Editing a minibinder against a PepSY-like domain protein

The target is a beta-lactamase-inhibitor-like, PepSY-like domain-containing protein from Bacteroidota, and the sequence used may be a single domain of it. The site lies mostly on beta strands and mixes aromatic and aliphatic side chains with charged ones, mainly positive.

Target sequence: MFTLLSAAVFANSPSAVNEKVLKAFKETFTAAEQVKWNEGDNSYSVRFIQDDIRYIVYYDKDGVITSSMRFYEPAKLPMNILKAISQRYADKTAFGVTEITAGDEVAYFVRMQDAKYYYTIKFNAFAEGFRYEKLKKQQ

Starting minibinder, 64 residues: MKFTEKEKKLLKAMAKAMNVDVEDLIEEVKKSGIGIEDIVDQAYFVFSPEDEKRFLEIMEEYEQ

This is the structural model for those sequences.
Amino acid sequence: MFTLLSAAVFANSPSAVNEKVLKAFKETFTAAEQVKWNEGDNSYSVRFIQDDIRYIVYYDKDGVITSSMRFYEPAKLPMNILKAISQRYADKTAFGVTEITAGDEVAYFVRMQDAKYYYTIKFNAFAEGFRYEKLKKQQ
Amino acid sequence: MKFTEKEKKLLKAMAKAMNVDVEDLIEEVKKSGIGIEDIVDQAYFVFSPEDEKRFLEIMEEYEQ
Repeated sequence: MFTLLSAAVFANSPSAVNEKVLKAFKETFTAAEQVKWNEGDNSYSVRFIQDDIRYIVYYDKDGVITSSMRFYEPAKLPMNILKAISQRYADKTAFGVTEITAGDEVAYFVRMQDAKYYYTIKFNAFAEGFRYEKLKKQQ
Repeated sequence: MKFTEKEKKLLKAMAKAMNVDVEDLIEEVKKSGIGIEDIVDQAYFVFSPEDEKRFLEIMEEYEQ
């Protein structure tokens, strides 16, 4: 279990990051901008923007990605998920996506709203919605 | 999960910007597993554009 956030030390300099991790990062994310590193217990995280997507990528000390997050507008969702949204949530407006990858599993948390509520719908890669979070707007 | 005073201030500002109950928002944040600092960094992608504008205005007011 990665617990970096509770013990994190932010480092903006590549010199605070082990060379193996830095090499792996540069090879994978060639157009990254606004790069910020954080060092945790035997792990590293990096935050950056590439192609209008905000990333948080987690590395072990050997430069292997252990999990990642991608944040983007709903238009960048896979077409099967966009279709599922248009069919099942047409009365709601999607406005943000958090994509989480850990191991070989991916989840898409789609933020939606209508006049009364905010919703979070968790989709898997097959566009099946498994979780429903609902937050009431006050009047 | 326990929040620092800075984190509580951010959650209160978020709840006000979204016009939601802060205790309801706190429960959602606890379920998400996403740290509060990550939520703030991603305000652009978490908030609707109108809510983001309101959130930034509230945070500006707090710094006075």

Every structure and outcome here comes from a computational model, so the effects are plausible but have not been measured.

At the start, binder residues 18 to 20 lie against target Y118, L135 and Q138. Binder helix 2 forms salt bridges with target R111 and E133, while helix 3 and the following loop reach target R47, R54, I56 and F71. Each trial edits the reference, meaning the best design so far, and is compared with it. Residues belong to the binder unless marked as the target's.

Trial 1. What does Q42R do in helix 3?

Prediction: It scores below the reference and is dropped. Q42 rests against target R54 and F71, whereas arginine finds no lasting partner. Repulsion from the positive target R54 is a likely reason.

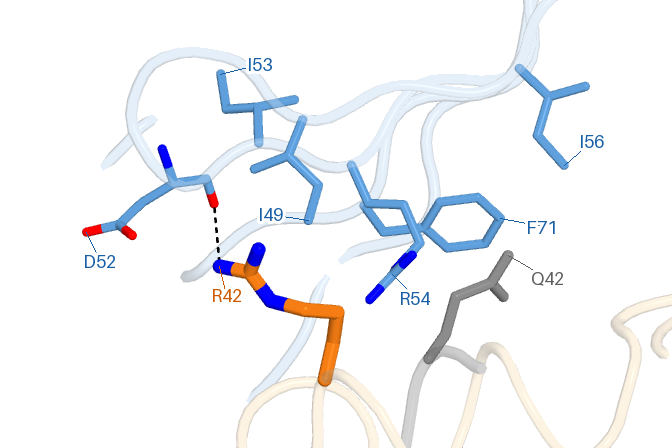
Q42R near target R54, I56 and F71, with the old side chain gray, the new one orange and target residues blue. Dashes in these pictures mark polar contacts in a single prediction; a bond that most other predictions lack is treated as absent in the text.

Trial 2. How does A43N, in the loop after helix 3, fare?

Prediction: It comes out ahead and is carried forward. Neither side chain keeps in touch with the target, but I34 now meets target M69, Y44 meets target F71 and F45 meets target R111. Asparagine may act indirectly, by changing the loop's preferred shape.

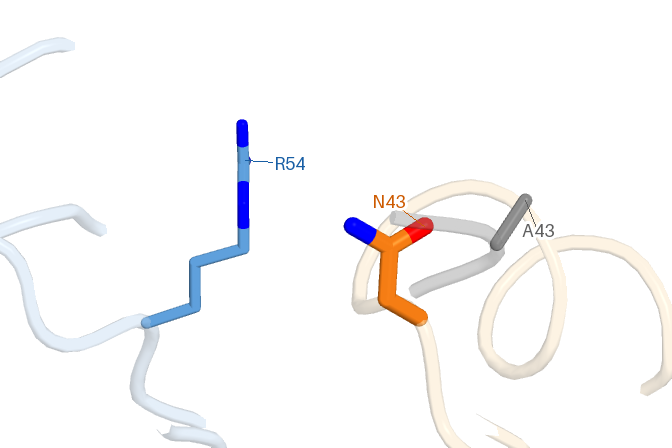
A43N, shown with target R54.

Trial 3. What follows from D24F in helix 2?

Prediction: The edit is expected to hurt badly and is discarded. D24 only grazes target L135, while phenylalanine lies against target K134 and L135. I34 also gains target F71, and Y44 gains target R54. These added contacts do not explain the decline.

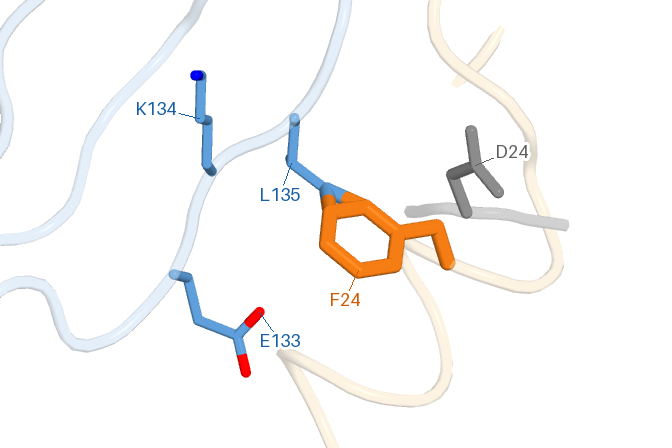
D24F beside target E133, K134 and L135.

Trial 4. What happens with I34F/D41E, in the loop before helix 3 and in the helix itself?

Prediction: The pair outperforms the reference in silico, and both edits stay. I34 touches target M69, and the larger F34 reaches target F71 as well. D41 by now only brushes target R54, while the longer E41 forms a salt bridge with target K36. Y44 gains target I56 as D38 loses it, and Q42 leaves target F71. A ring on a hydrophobic patch and an acid near lysine both make chemical sense, but their effects cannot be separated here.

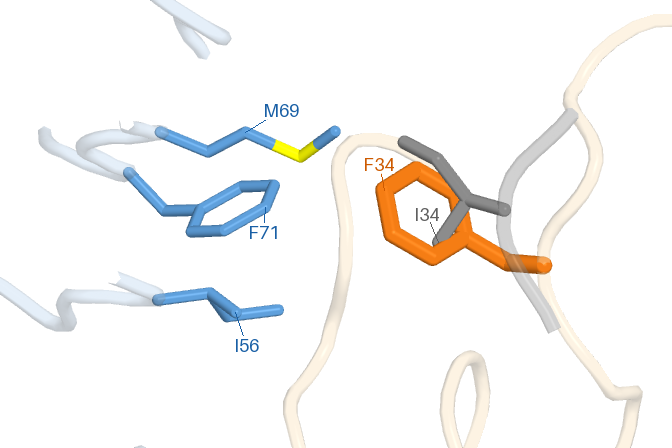
I34F with target I56, M69 and F71.

Trial 5. What is the effect of D38N in helix 3?

Prediction: It comes out behind, so D38 stays. Aspartate forms a salt bridge with target R47, while the similarly sized but neutral asparagine holds no stable contact. Nearby, F34 trades target F71 for target I100. The negative charge probably matters here.

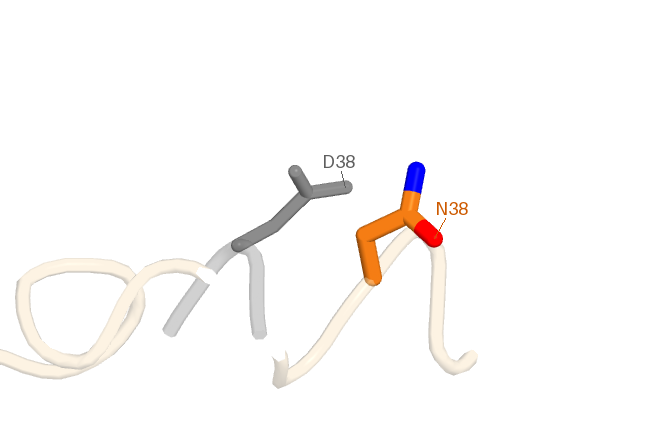
D38N, with the old binder laid onto the new pose.

Trial 6. How does D51Q in helix 4 compare?

Prediction: It scores far below the reference and is not kept. Both side chains hydrogen-bond to target Y118, yet the binder shifts. V20 and D24 lose target L135, and E28 moves onto it, giving up its salt bridge with target R111. The contact at position 51 does not account for this movement.

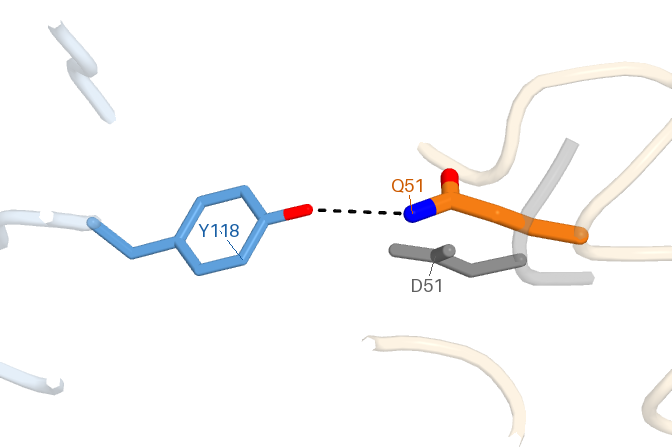
D51Q and target Y118, with the old binder laid onto the new pose.

Trial 7. What does F34G do to the design?

Prediction: It underperforms severely, and F34 remains. The ring that covers target M69 and F71 is gone, and the model cannot place the binder with confidence. Lost hydrophobic packing is a likely cause, perhaps along with glycine's flexibility.

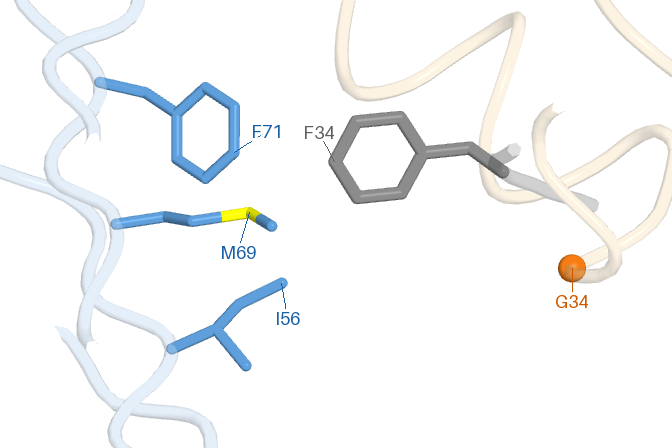
F34G laid onto the earlier pose, with target I56, M69 and F71.

Trial 8. What comes of N19D/V20Q/Y44M/D51Q, spread over two loops and helix 4?

Prediction: The set falls far behind and is dropped. In the reference, N19 hydrogen-bonds to target Q138, and V20 nestles against target Y118 and L135. Y44 engages target R47, I56 and F71, and D51 bonds to target Y118. The variant has no reliable placement. A polar side chain may suit position 20 poorly, but D51Q is already very costly alone.

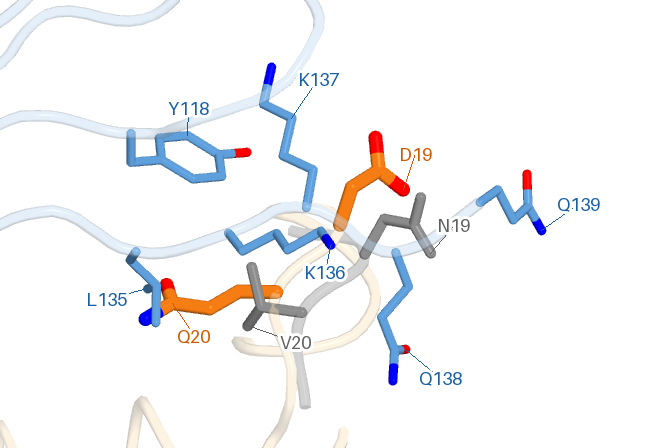
N19D/V20Q laid onto the earlier pose, with target Y118, L135, K137 and Q138.

Trial 9. How does the loop edit Y44I turn out?

Prediction: It scores about level with the reference, which keeps Y44. Isoleucine still touches target F71 but gives up target I56 and the hydrogen bond to target R47. Those contacts appear dispensable in this design.

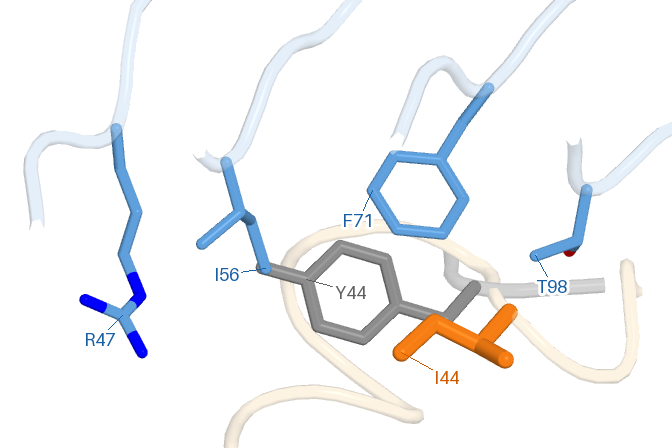
Y44I among target R47, I56, F71 and T98.

Trial 10. What happens with D21T/I39L/S48D/Q64E, in helix 3 and several loops?

Prediction: Together they are expected to hurt greatly, and none is retained. T21 sits more firmly on target Q138 than D21 does. D48 keeps serine's contact with target F95 and adds a hydrogen bond to target Q113. Positions 39 and 64 have no regular partner before or after. The contacts leave this result unexplained.

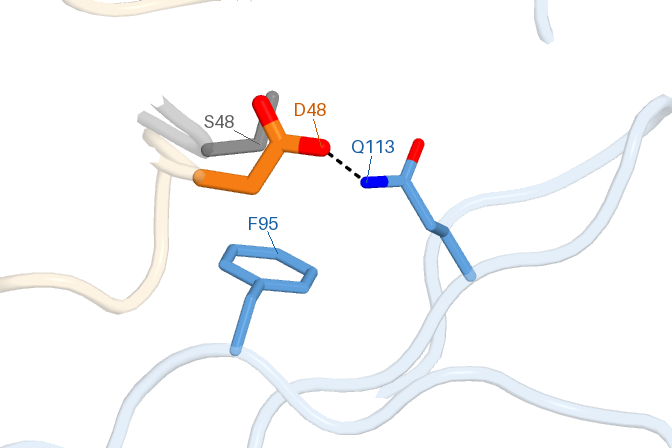
S48D with target F95 and Q113.

Trial 11. What happens with D21K/E28S/V46G/D51A, in two loops and helices 2 and 4?

Prediction: This set scores above the reference and replaces it. E28 pairs with target R111 but also sits close to the like-charged target E133. S28 hydrogen-bonds to that glutamate instead, which may relieve repulsion. K21 settles against target Q138, G46 skims target F95 and R111 as valine does, and A51 gives up the hydrogen bond to target Y118. New hydrogen bonds link V20, K31 and E50 to target Q138, Y132 and Q113, respectively. No single edit can take the credit, though an acid at position 51 is evidently not essential.

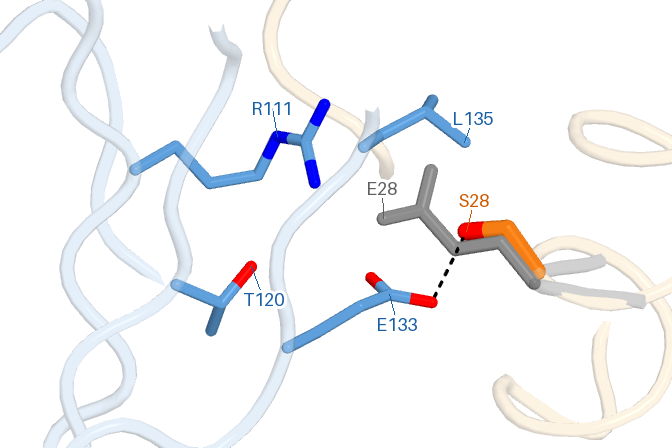
E28S with target R111, T120, E133 and L135.

Trial 12. What does N19A do in the loop after helix 1?

Prediction: It makes little difference, and N19 stays. Alanine preserves the backbone-to-backbone hydrogen bond with target Q138, while asparagine's other contacts and V20's bond to that residue disappear. Position 19 seems to work mainly through its backbone.

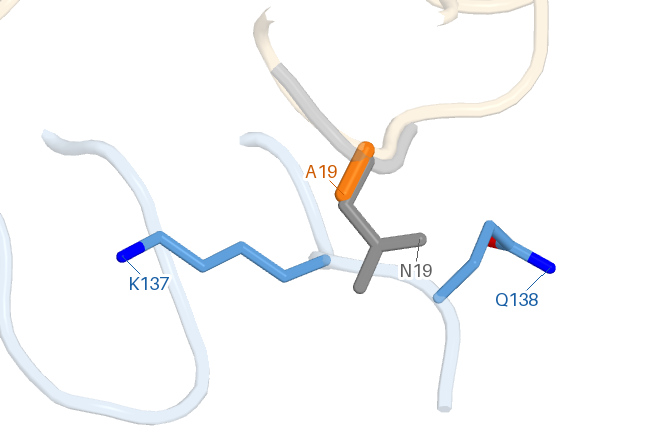
N19A beside target K137 and Q138.

Trial 13. How does M59E in helix 4 fare?

Prediction: It comes out ahead and joins the reference. Neither side chain has a persistent target contact, so the effect is presumably indirect. F34 adds target T98, and E41 regains its salt bridge with target K36 and makes a backbone hydrogen bond to target R54. Meanwhile Y44 leaves target I56 and F71, and F45 loses a backbone bond to target R111.

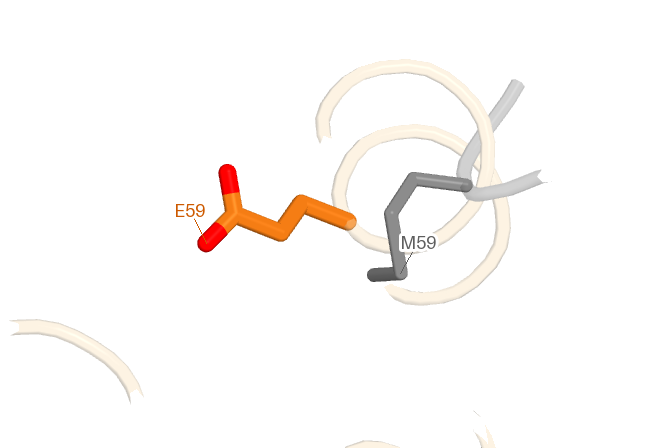
M59E, with the old binder laid onto the new pose.

Trial 14. What is the effect of S28E/F34R?

Prediction: The pair underperforms by a wide margin and is set aside. The binder shifts, with E28 touching target L135 in place of serine's bond to target E133. R34 hydrogen-bonds to target Y132, abandoning the patch of target I56, M69, F71 and T98 that F34 covers. A charged side chain probably suits that largely nonpolar patch poorly, though either edit could contribute.

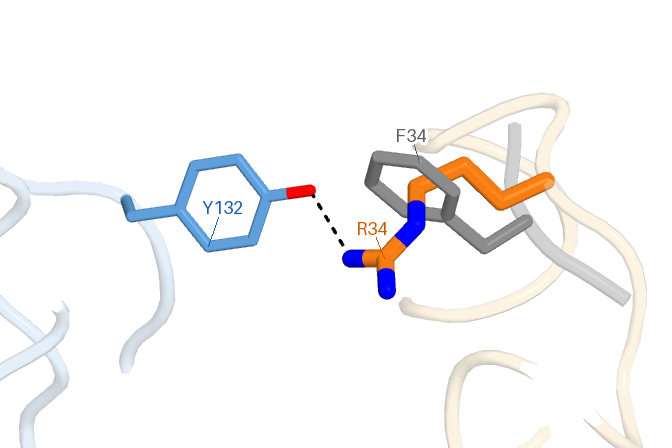
F34R and target Y132, with the old binder laid onto the new pose.

Trial 15. What does Y44M do on its own?

Prediction: It scores far below the reference, so tyrosine stays. Y44 now lies against target R111 and hydrogen-bonds to it through the backbone, whereas methionine holds no lasting contact. The binder moves, and F34 loses target F71 and T98. Isoleucine is tolerated in an earlier reference, so a ring is not always required. Methionine's flexibility or the changed surroundings may explain the difference.

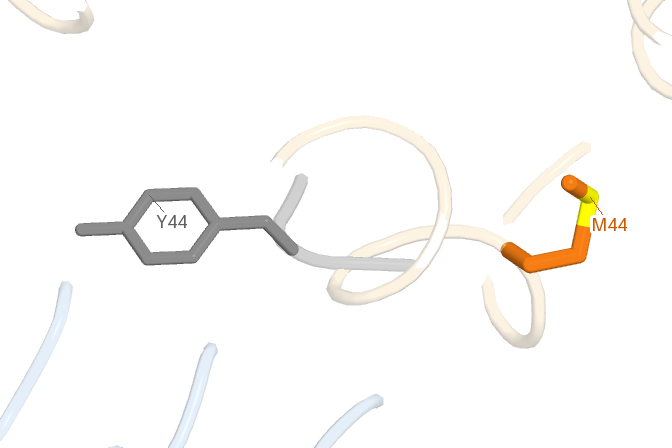
Y44M, with the old binder laid onto the new pose.

Trial 16. How does V20F/S28H/E41W/Y44D compare?

Prediction: It comes out far behind and is dropped. The model finds no convincing way to seat the binder. V20, S28 and E41, whose partners include target L135, E133 and K36, respectively, all become bulkier, and position 44 loses the ring that lies on target R111. Crowding and lost contacts are plausible causes, but no edit can be singled out.

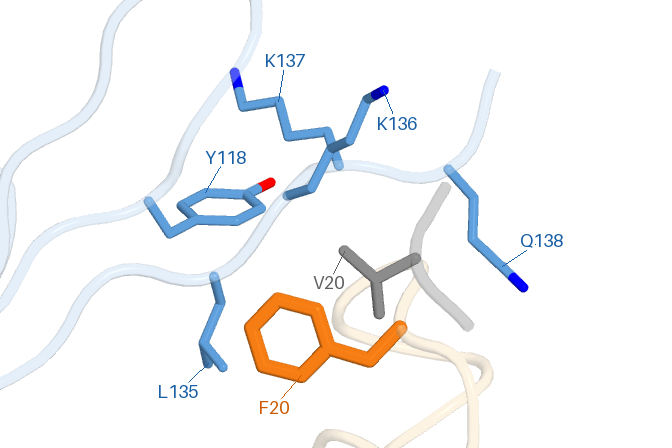
V20F with target Y118, L135, K137 and Q138.

The best design overall comes from trial 13 and carries D21K/E28S/I34F/D41E/A43N/V46G/D51A/M59E. It scores far above the start, and its interface is predicted with confidence.

Final sequence: MKFTEKEKKLLKAMAKAMNVKVEDLIESVKKSGFGIEDIVEQNYFGFSPEAEKRFLEIEEEYEQ

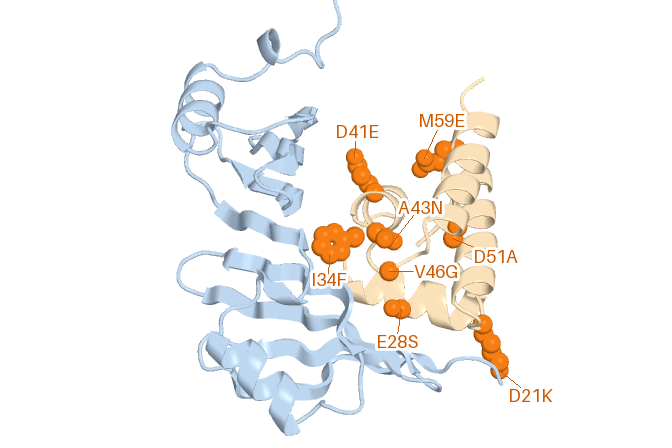
The whole final complex, with the target pale blue, the binder pale orange and side chains that differ from the start as orange spheres.

Against this target, the predictions favor a large hydrophobic side chain at binder position 34, where phenylalanine covers target I56, M69, F71 and T98. Around it they favor acids at 38 and 41, facing target R47 and K36, neutral glutamine at 42 beside target R54, and tyrosine at 44 against target R111. Asparagine at 43 and glutamate at 59 are expected to help indirectly.

Elsewhere, the modelled interface rests on M18 against target Y118, the backbone of 19 bonded to target Q138, a compact hydrophobic residue at 20 on target Y118 and L135, and a small polar residue at 28 beside target E133. The last two preferences come only from combined edits. The predictions argue against glycine and probably arginine at 34, asparagine at 38, arginine at 42, methionine at 44, phenylalanine at 24 and glutamine at 51.